# Nanobody design against a DUF6445 family protein

The target was a DUF6445 family protein from Xanthomonadaceae.

Target sequence: MQPLQSHGKFRLTLANDVGRARVHTDHSHWSGILYLSAPEHCQGGTEFFRHRRTNTDRLALNPAELAALGYADGAAMHRDIIERDSNDESAWEPTMTIPMRFNRLVLLRPWFWHTAGPAFGDCAENGRLVYLMFFEQAG

Starting nanobody, numbered sequentially rather than by an antibody scheme: EVKLVESGGGLVQPGGSLRLSCAASGSIALLLAIGWYRQTPGKQRDLVADILYDGTLRYGDSVKGRFTISRDNTKNTVYLQMNSLKPEDTAVYYCYGKSVRGTDYWGQGTQVTVSS

The two are predicted to dock like this:
């Protein structure tokens, strides 16, 4: 689980950056992704998945869902799904892709299994540039 | 729905110790984080310490080495042991939880006053 994030930030990723795209969730109430790569460089997009082994498309959102899946709590679910499988492409079935387009805002519920999609480019001008936003809700 | 109830605040002299408790109830299995923030008048709430659902502990820079957060899962209670207290630690301390839905839950707050 990532720490609490500020309201928004720019992110540039390049094809050769260390690390791998990982299926994940965010800790927000809504997550926003504003695509800012130049139109001629846009590729990929935000992709959503079904976790094959558990047949889930998101985190459990209530105790009944946790119980039905056989998890005592969210930590157990996170260990069994994300910690174990997030980098294993065979564990995930793509279900939807929102293609990258310049100036497109993707607003998503962060508890769905998703990725940022592939990085690209080799410099600031042709790389994957986004503005990420995270919105919280008072209880 | 999550309910958080703090206890253990009070007046203490510099160098002293105090232990705060936070009892959590309701849909607590879905909390991604539980812990403590503090607020002084005119300032925003600052992270003191929390426990993420994977067990990771986080501490604010000003309290590292002096404060210890812990959890008793059988009582659904989170504790903040505060040692070597300083006047700068004077604040209202709030128990805080964040759910998988991105909802922030706050307790009512408990006053800690460090004064000679």
């Amino acid at each position: 689980m990532q720490p609490l994030q500020s309201h928004g930030k720019f992110r540039l990723t390049l094809a050769n950056d260390v690390g791998r795209a990982r299926v994940h969730t965010d800790h927000s109430h809504w997550s926003g992704i504003l695509y800012l790569s130049a139109p001629e460089h846009c590729q990929g997009g935000t992709e959503f998945f079904r976790h094959r082994r558990t047949n889930t498309d998101r985190l459990a959102l209530n105790p009944a869902e946790l119980a039905a899946l056989g998890y005592a709590d969210g930590a157990a679910m996170h260990r069994d799904i994300i910690e174990r499988d997030s980098n294993d492409e065979s564990a995930w079935e793509p279900t939807m892709t929102i293609p990258m387009r310049f100036n497109r805002l993707v607003l998503l519920r962060p508890w769905f299994w998703h990725t940022a999609g592939p990085a690209f480019g080799d410099c600031a001008e042709n790389g994957r540039l986004v503005y990420l936003m995270f919105f919280e809700q008072a209880g | 729905e999550v309910k958080l109830v703090e206890s253990g605040g009070g007046l203490v002299q510099p160098g002293g110790s105090l232990r705060l408790s936070c009892a959590a109830s309701g849909s607590i299995a879905l909390l991604l984080a539980i812990g403590w923030y503090r607020q002084t008048p005119g300032k925003q709430r600052d992270l003191v310490a929390d426990i993420l659902y994977d067990g990771t502990l986080r501490y604010g820079d000003s309290v590292k080495g002096r404060f210890t957060i812990s959890r008793d899962n059988t009582k659904n209670t989170v504790y903040l042991q505060m040692n070597s207290l300083k006047p700068e630690d004077t604040a209202v301390y709030y128990c805080y939880g964040k759910s998988v839905r991105g909802t922030d839950y706050w307790g009512q707050g408990t006053q800690v006053t460090v004064s000679s």

All structures and effects on binding described here were computed, not measured.

## CDR3 position 99

The first candidate introduced S99N into the starting nanobody, which had no reliable pose from which to read contacts. Predicted affinity came out higher, and this candidate became the incumbent. N99 made no persistent contact with the target, so its effect may have been on the shape of CDR3.

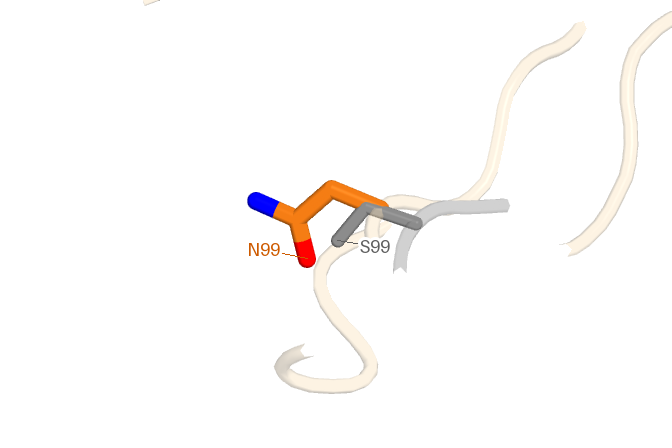
S99N, with the old side chain gray and the new one orange; target residues, blue in close-ups, are too distant to appear. Throughout, dashed lines are the polar contacts of just the one model drawn; a bond that most other predictions lack is treated as absent in the text.

## CDR1 and CDR2 around target H27 and H78

L52W enlarged a CDR2 leucine that had no stable contact with the target. The change was expected to weaken binding greatly. The nanobody could no longer be placed with confidence, perhaps because the indole did not fit among its neighbors.

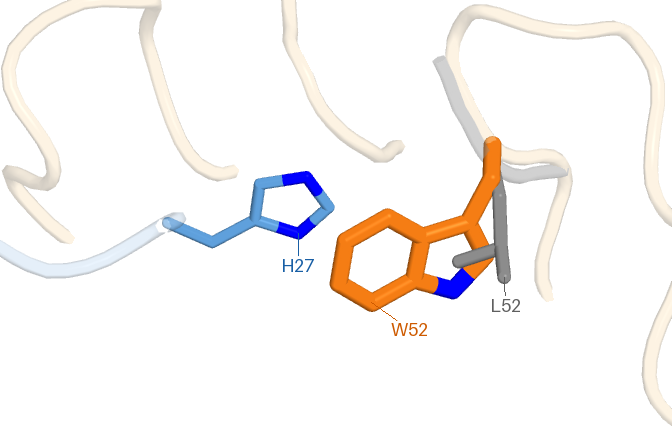
L52W overlaid on the incumbent's pose, beside target H27.

Y53H replaced a tyrosine that lay against target G74 and H78 and shared a backbone hydrogen bond with A75. According to the prediction, it bound worse than the incumbent. No dependable pose emerged, suggesting that the smaller, more polar ring was a poor substitute against this helix.

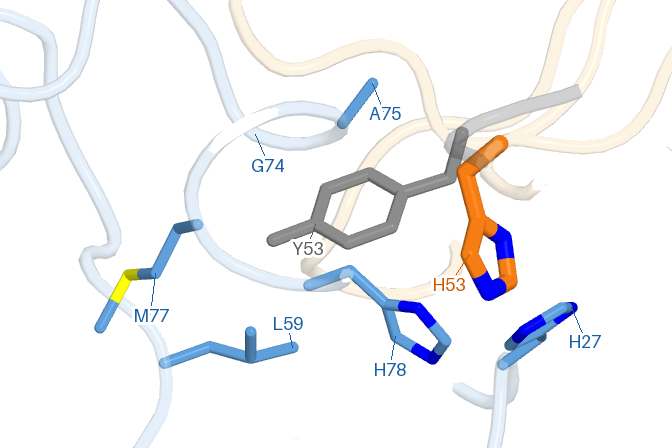
Y53H with target H27, G74, A75 and H78.

L32Q+L52W altered CDR1's L32, which rested against target H27, together with the noncontacting L52. Modelled affinity rose, and both changes entered the incumbent. Q32 hydrogen-bonded to H27 while W52 packed against it. Binder L30 and D54 lost their packing with target P63 and H78, respectively, and binder Y53 lost its backbone bond to A75. Since L52W alone had fared badly, the tryptophan apparently depended on the residue at 32. L32Q was never tested alone.

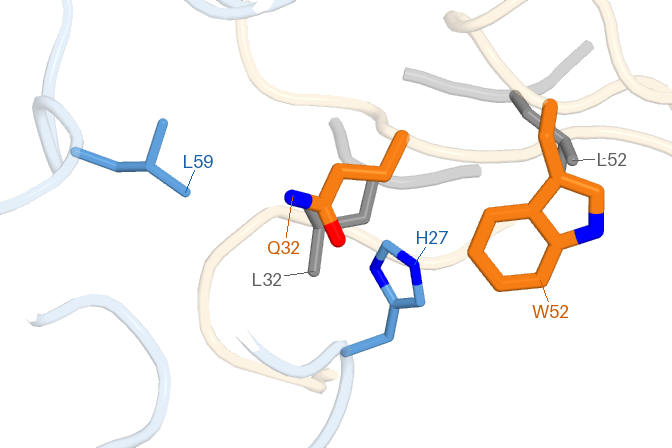
L32Q+L52W with target H27 and L59.

## CDR3 at the target's C terminus and L61

D104K reversed the charge of an aspartate that sat near the likewise negative target E136 and formed backbone hydrogen bonds with Q137 and G139. Binding was expected to stay about the same, and D104 was kept. K104 leaned on G139. Binder L30, Y53 and D54 gained contacts, while Q32 and K98 lost theirs with target H27 and G102 lost its bond to Q137. These losses may have offset any relief of repulsion.

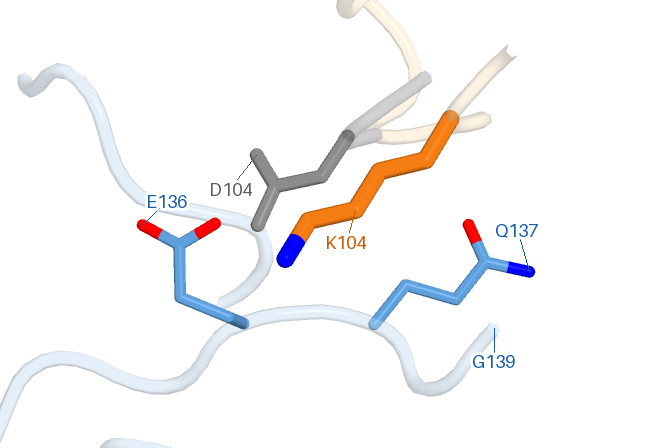
D104K with target E136, Q137 and G139.

R101M removed an arginine that packed against target L61 and W111, hydrogen-bonded to the L61 backbone, and bonded to target H29 through its own backbone. The candidate was predicted to bind far worse than the incumbent. It had no reliable placement, plausibly because methionine offers a long nonpolar chain without arginine's hydrogen-bond donors.

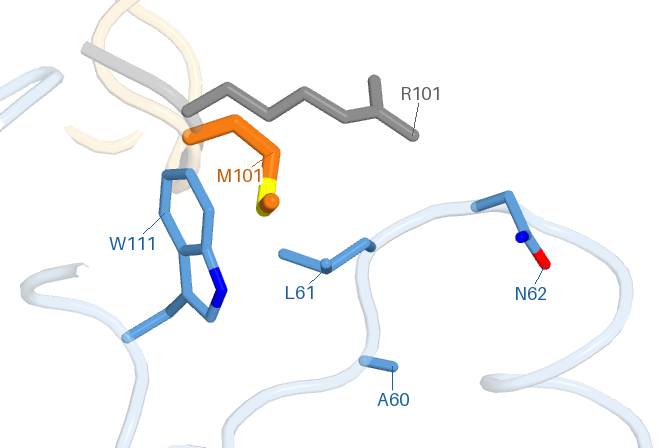
R101M overlaid on the incumbent's pose, with target L61, N62 and W111.

## CDR loops around the target's 59–83 stretch

A29V enlarged a CDR1 alanine that touched target D73 and made a backbone hydrogen bond with G74. Computed affinity fell sharply. The pose became uncertain, and a branched side chain may have been too bulky where the two backbones met.

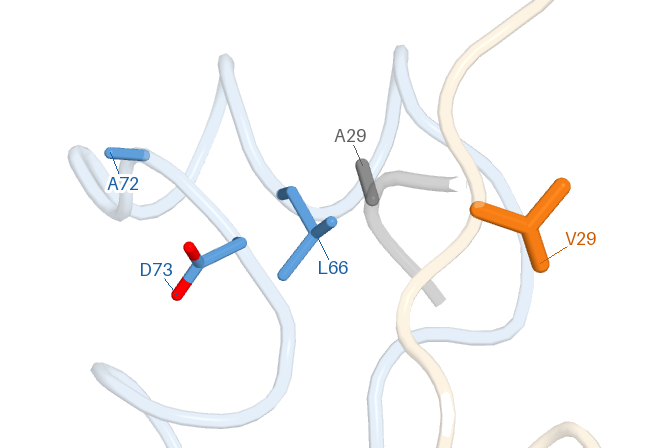
A29V overlaid on the incumbent's pose, with target L66, A72 and D73.

D54G removed a CDR2 side chain that only grazed target H78 and E83. It was expected to weaken binding severely. No convincing complex formed, which such light contacts did not explain; glycine may have loosened the loop.

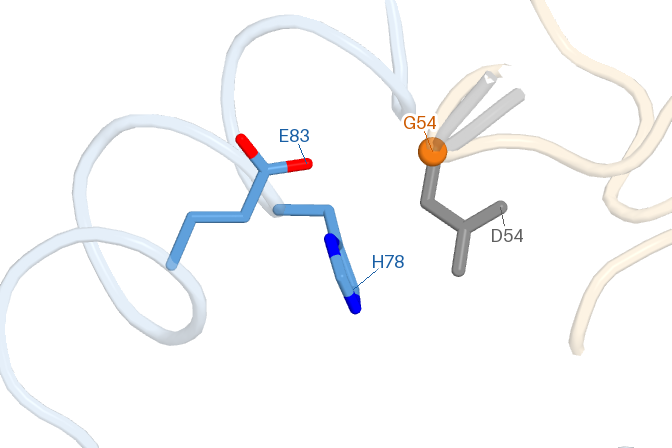
D54G overlaid on the incumbent's pose, with target H78 and E83.

R101S shortened the CDR3 arginine that engaged target H29, L61 and W111. In the prediction, it bound much worse than the incumbent. Its placement was unresolved, and serine was probably too short to reach either W111 or the L61 backbone.

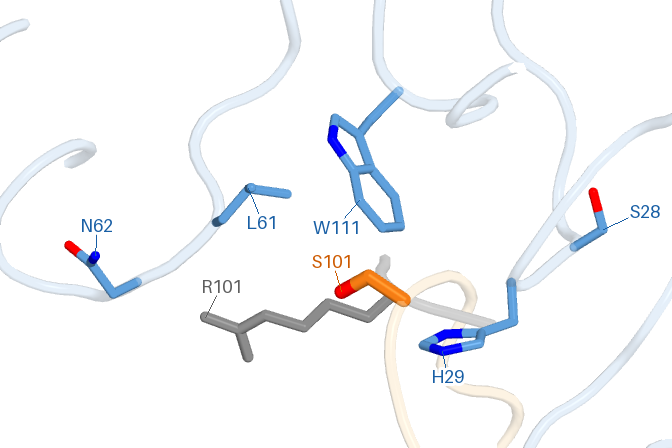
R101S overlaid on the incumbent's pose, with target H29, L61 and W111.

A29P replaced the binder alanine that met target D73 and G74. Predicted affinity was far lower, with no trustworthy pose. Proline restricts the backbone and lacks an amide hydrogen, either of which could have disturbed the pairing with G74.

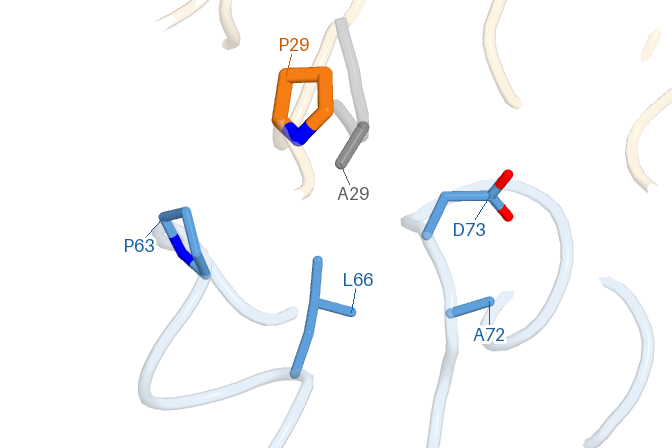
A29P with target P63, L66, A72 and D73.

## Around target H27, E136 and Q137

Q32G removed the glutamine that hydrogen-bonded to target H27. The change was expected to leave binding about as it was, so Q32 stayed. G32 made no lasting contact and the nanobody shifted. Binder L30 took over the backbone bond to target G74 from A29 and moved from target L61 and N62 to P63, while binder L31 met L61. The glutamine's bond thus seemed dispensable, and losing leucine may have been what accommodated W52.

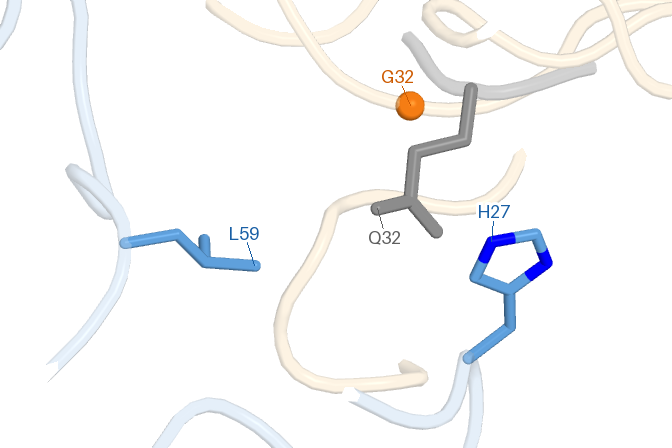
Q32G with target H27 and L59.

K98Y replaced a CDR3 lysine that lay against target H27 and formed a salt bridge with E136. The candidate was computed to bind far worse than the incumbent. It lacked a credible pose, plausibly because a bulky neutral ring could not replace the charge pair.

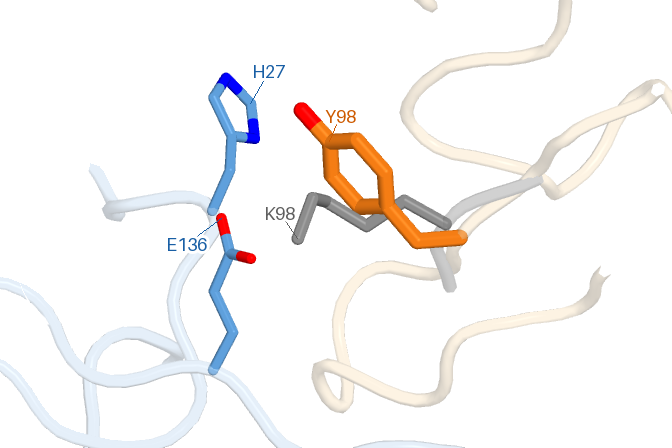
K98Y overlaid on the incumbent's pose, with target H27 and E136.

G102Q added a side chain where the binder's backbone hydrogen-bonded to that of target Q137. Modelled affinity dropped steeply. The complex was poorly defined, suggesting that the loop needed glycine's small size or its unusual backbone angles.

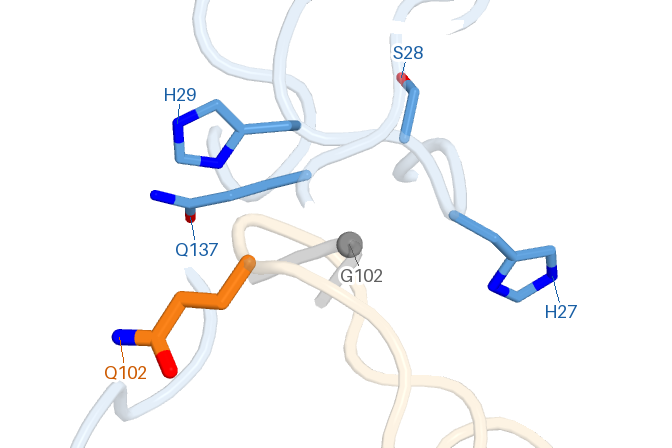
G102Q overlaid on the incumbent's pose, with target H27, S28, H29 and Q137.

A29S+K98R changed both the alanine beside target D73 and G74 and the lysine beside H27 and E136. The pair was expected to weaken binding greatly, and gave no reliable pose. Keeping the positive charge was not enough here, although either serine's hydroxyl or arginine's shape could have been responsible.

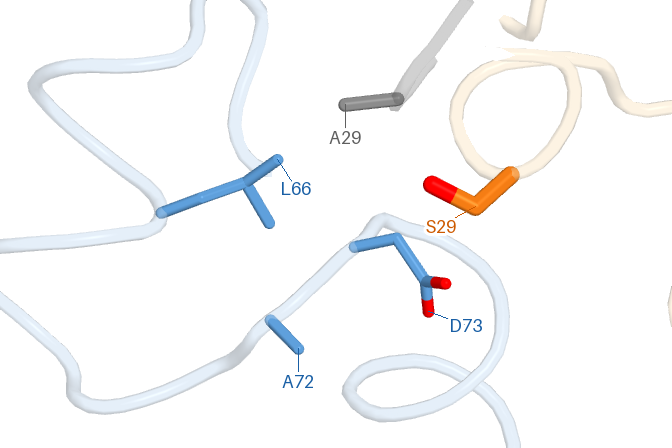
A29S overlaid on the incumbent's pose, with target L66, A72 and D73.

K98L+R101K replaced the lysine paired with target E136 and the arginine lying against L61 and W111. Predicted binding was much poorer than the incumbent's, and the placement was uncertain. Leucine cannot form a salt bridge and lysine lacks arginine's flat guanidinium group, but the two effects could not be separated.

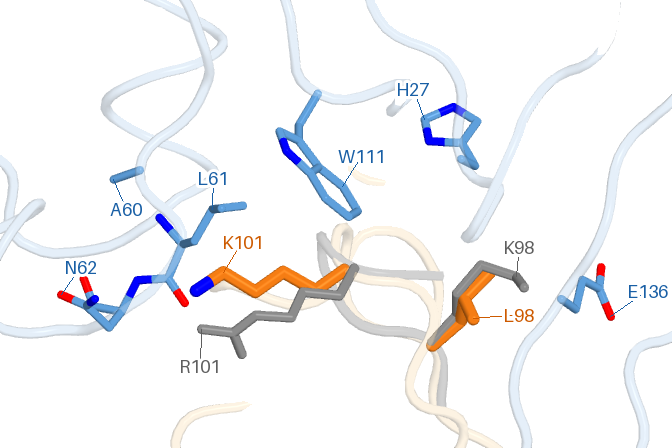
K98L+R101K overlaid on the incumbent's pose, with target H27, L61, W111 and E136.

T103R replaced a threonine that hydrogen-bonded to target Q137. Computed affinity turned out lower. R103 only brushed Q137, and the pose moved. Binder Y53 gained a bond to target T25 and D54 reached H27 and H78, but binder Q32 and K98 left H27 and G102 lost its backbone bond to Q137. The short threonine had probably helped keep CDR3 aligned with the target's tail.

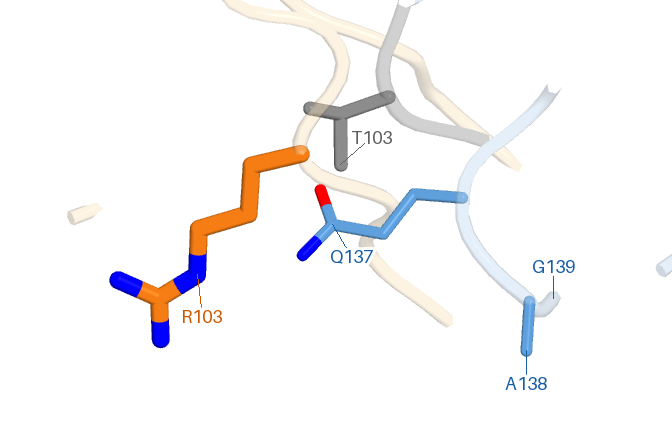
T103R with target Q137, A138 and G139.

D54G+K98N altered the aspartate that skimmed target H78 and E83 and the lysine that contacted H27 and E136. A large loss of binding was expected, with no settled pose. D54G alone had already done comparable damage, so the cost of K98N remained unknown.

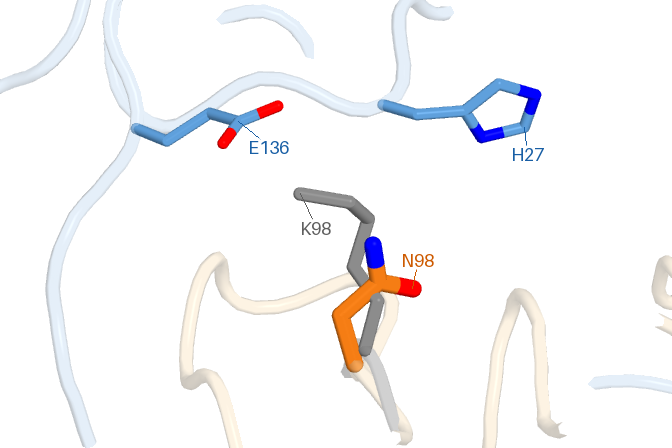
K98N overlaid on the incumbent's pose, with target H27 and E136.

## CDR3 between K98 and V100

N99D placed a negative charge at a binder position with no persistent target contact. According to the prediction, the candidate bound better than the incumbent, which it replaced. D99 also made no stable contact with the target, so the contacts did not explain the gain. Like asparagine, aspartate often stabilizes turns and may have helped shape the loop.

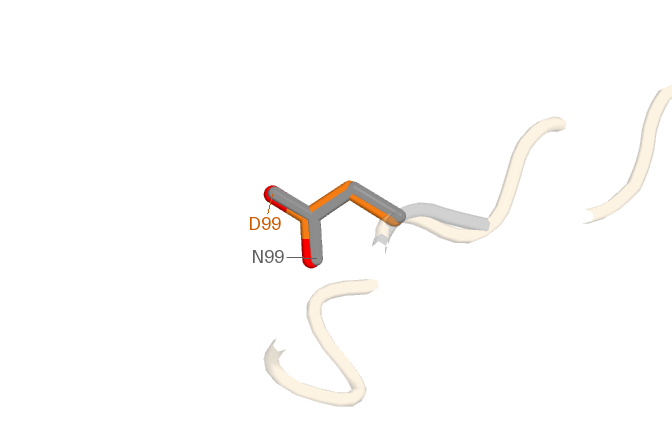
N99D, with no target residue near enough to be drawn.

## The whole interface

The best design carried L32Q+L52W+S99D relative to the start. It was predicted to bind far better than the starting nanobody, with a confidently modelled interface.

Final sequence: EVKLVESGGGLVQPGGSLRLSCAASGSIALLQAIGWYRQTPGKQRDLVADIWYDGTLRYGDSVKGRFTISRDNTKNTVYLQMNSLKPEDTAVYYCYGKDVRGTDYWGQGTQVTVSS

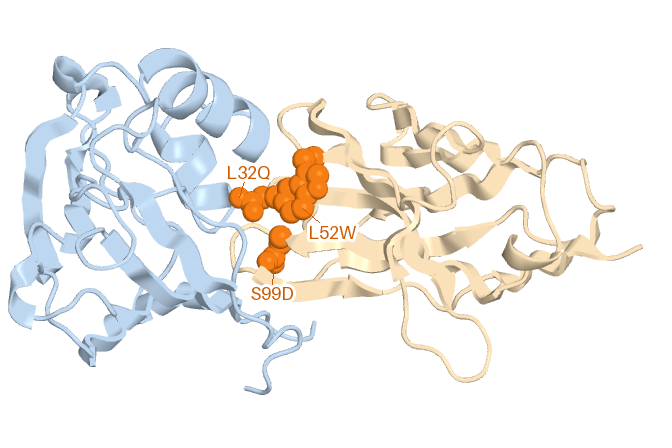
The final complex, with the target pale blue, the binder pale orange and side chains that differ from the start as orange spheres.

The predictions favored a CDR3 that ran along the target's C terminus. Binder K98 supplied a positive charge for target E136, G102 and D104 paired with the tail's backbone, T103 offered Q137 a short polar side chain, and Y105 rested on G139. Arginine was preferred at 101, where it combined packing against target L61 and W111 with hydrogen bonding. Nonpolar binder V100 and L30 also covered L61, though neither was varied.

In the other loops, the predictions favored a small alanine at 29 beside target D73 and G74, and tyrosine over histidine at 53. Tryptophan at 52 suited target H27 when binder position 32 held glutamine or glycine rather than leucine. Aspartate was preferred at 54 and 99 despite little or no direct contact.

They argued against valine or proline at 29, glycine at 54, long side chains at 102 or 103, and replacing R101. Every candidate that lost K98 also fared badly, although only K98Y isolated that position. Reversing the charge at 104 to complement target E136 brought no predicted benefit.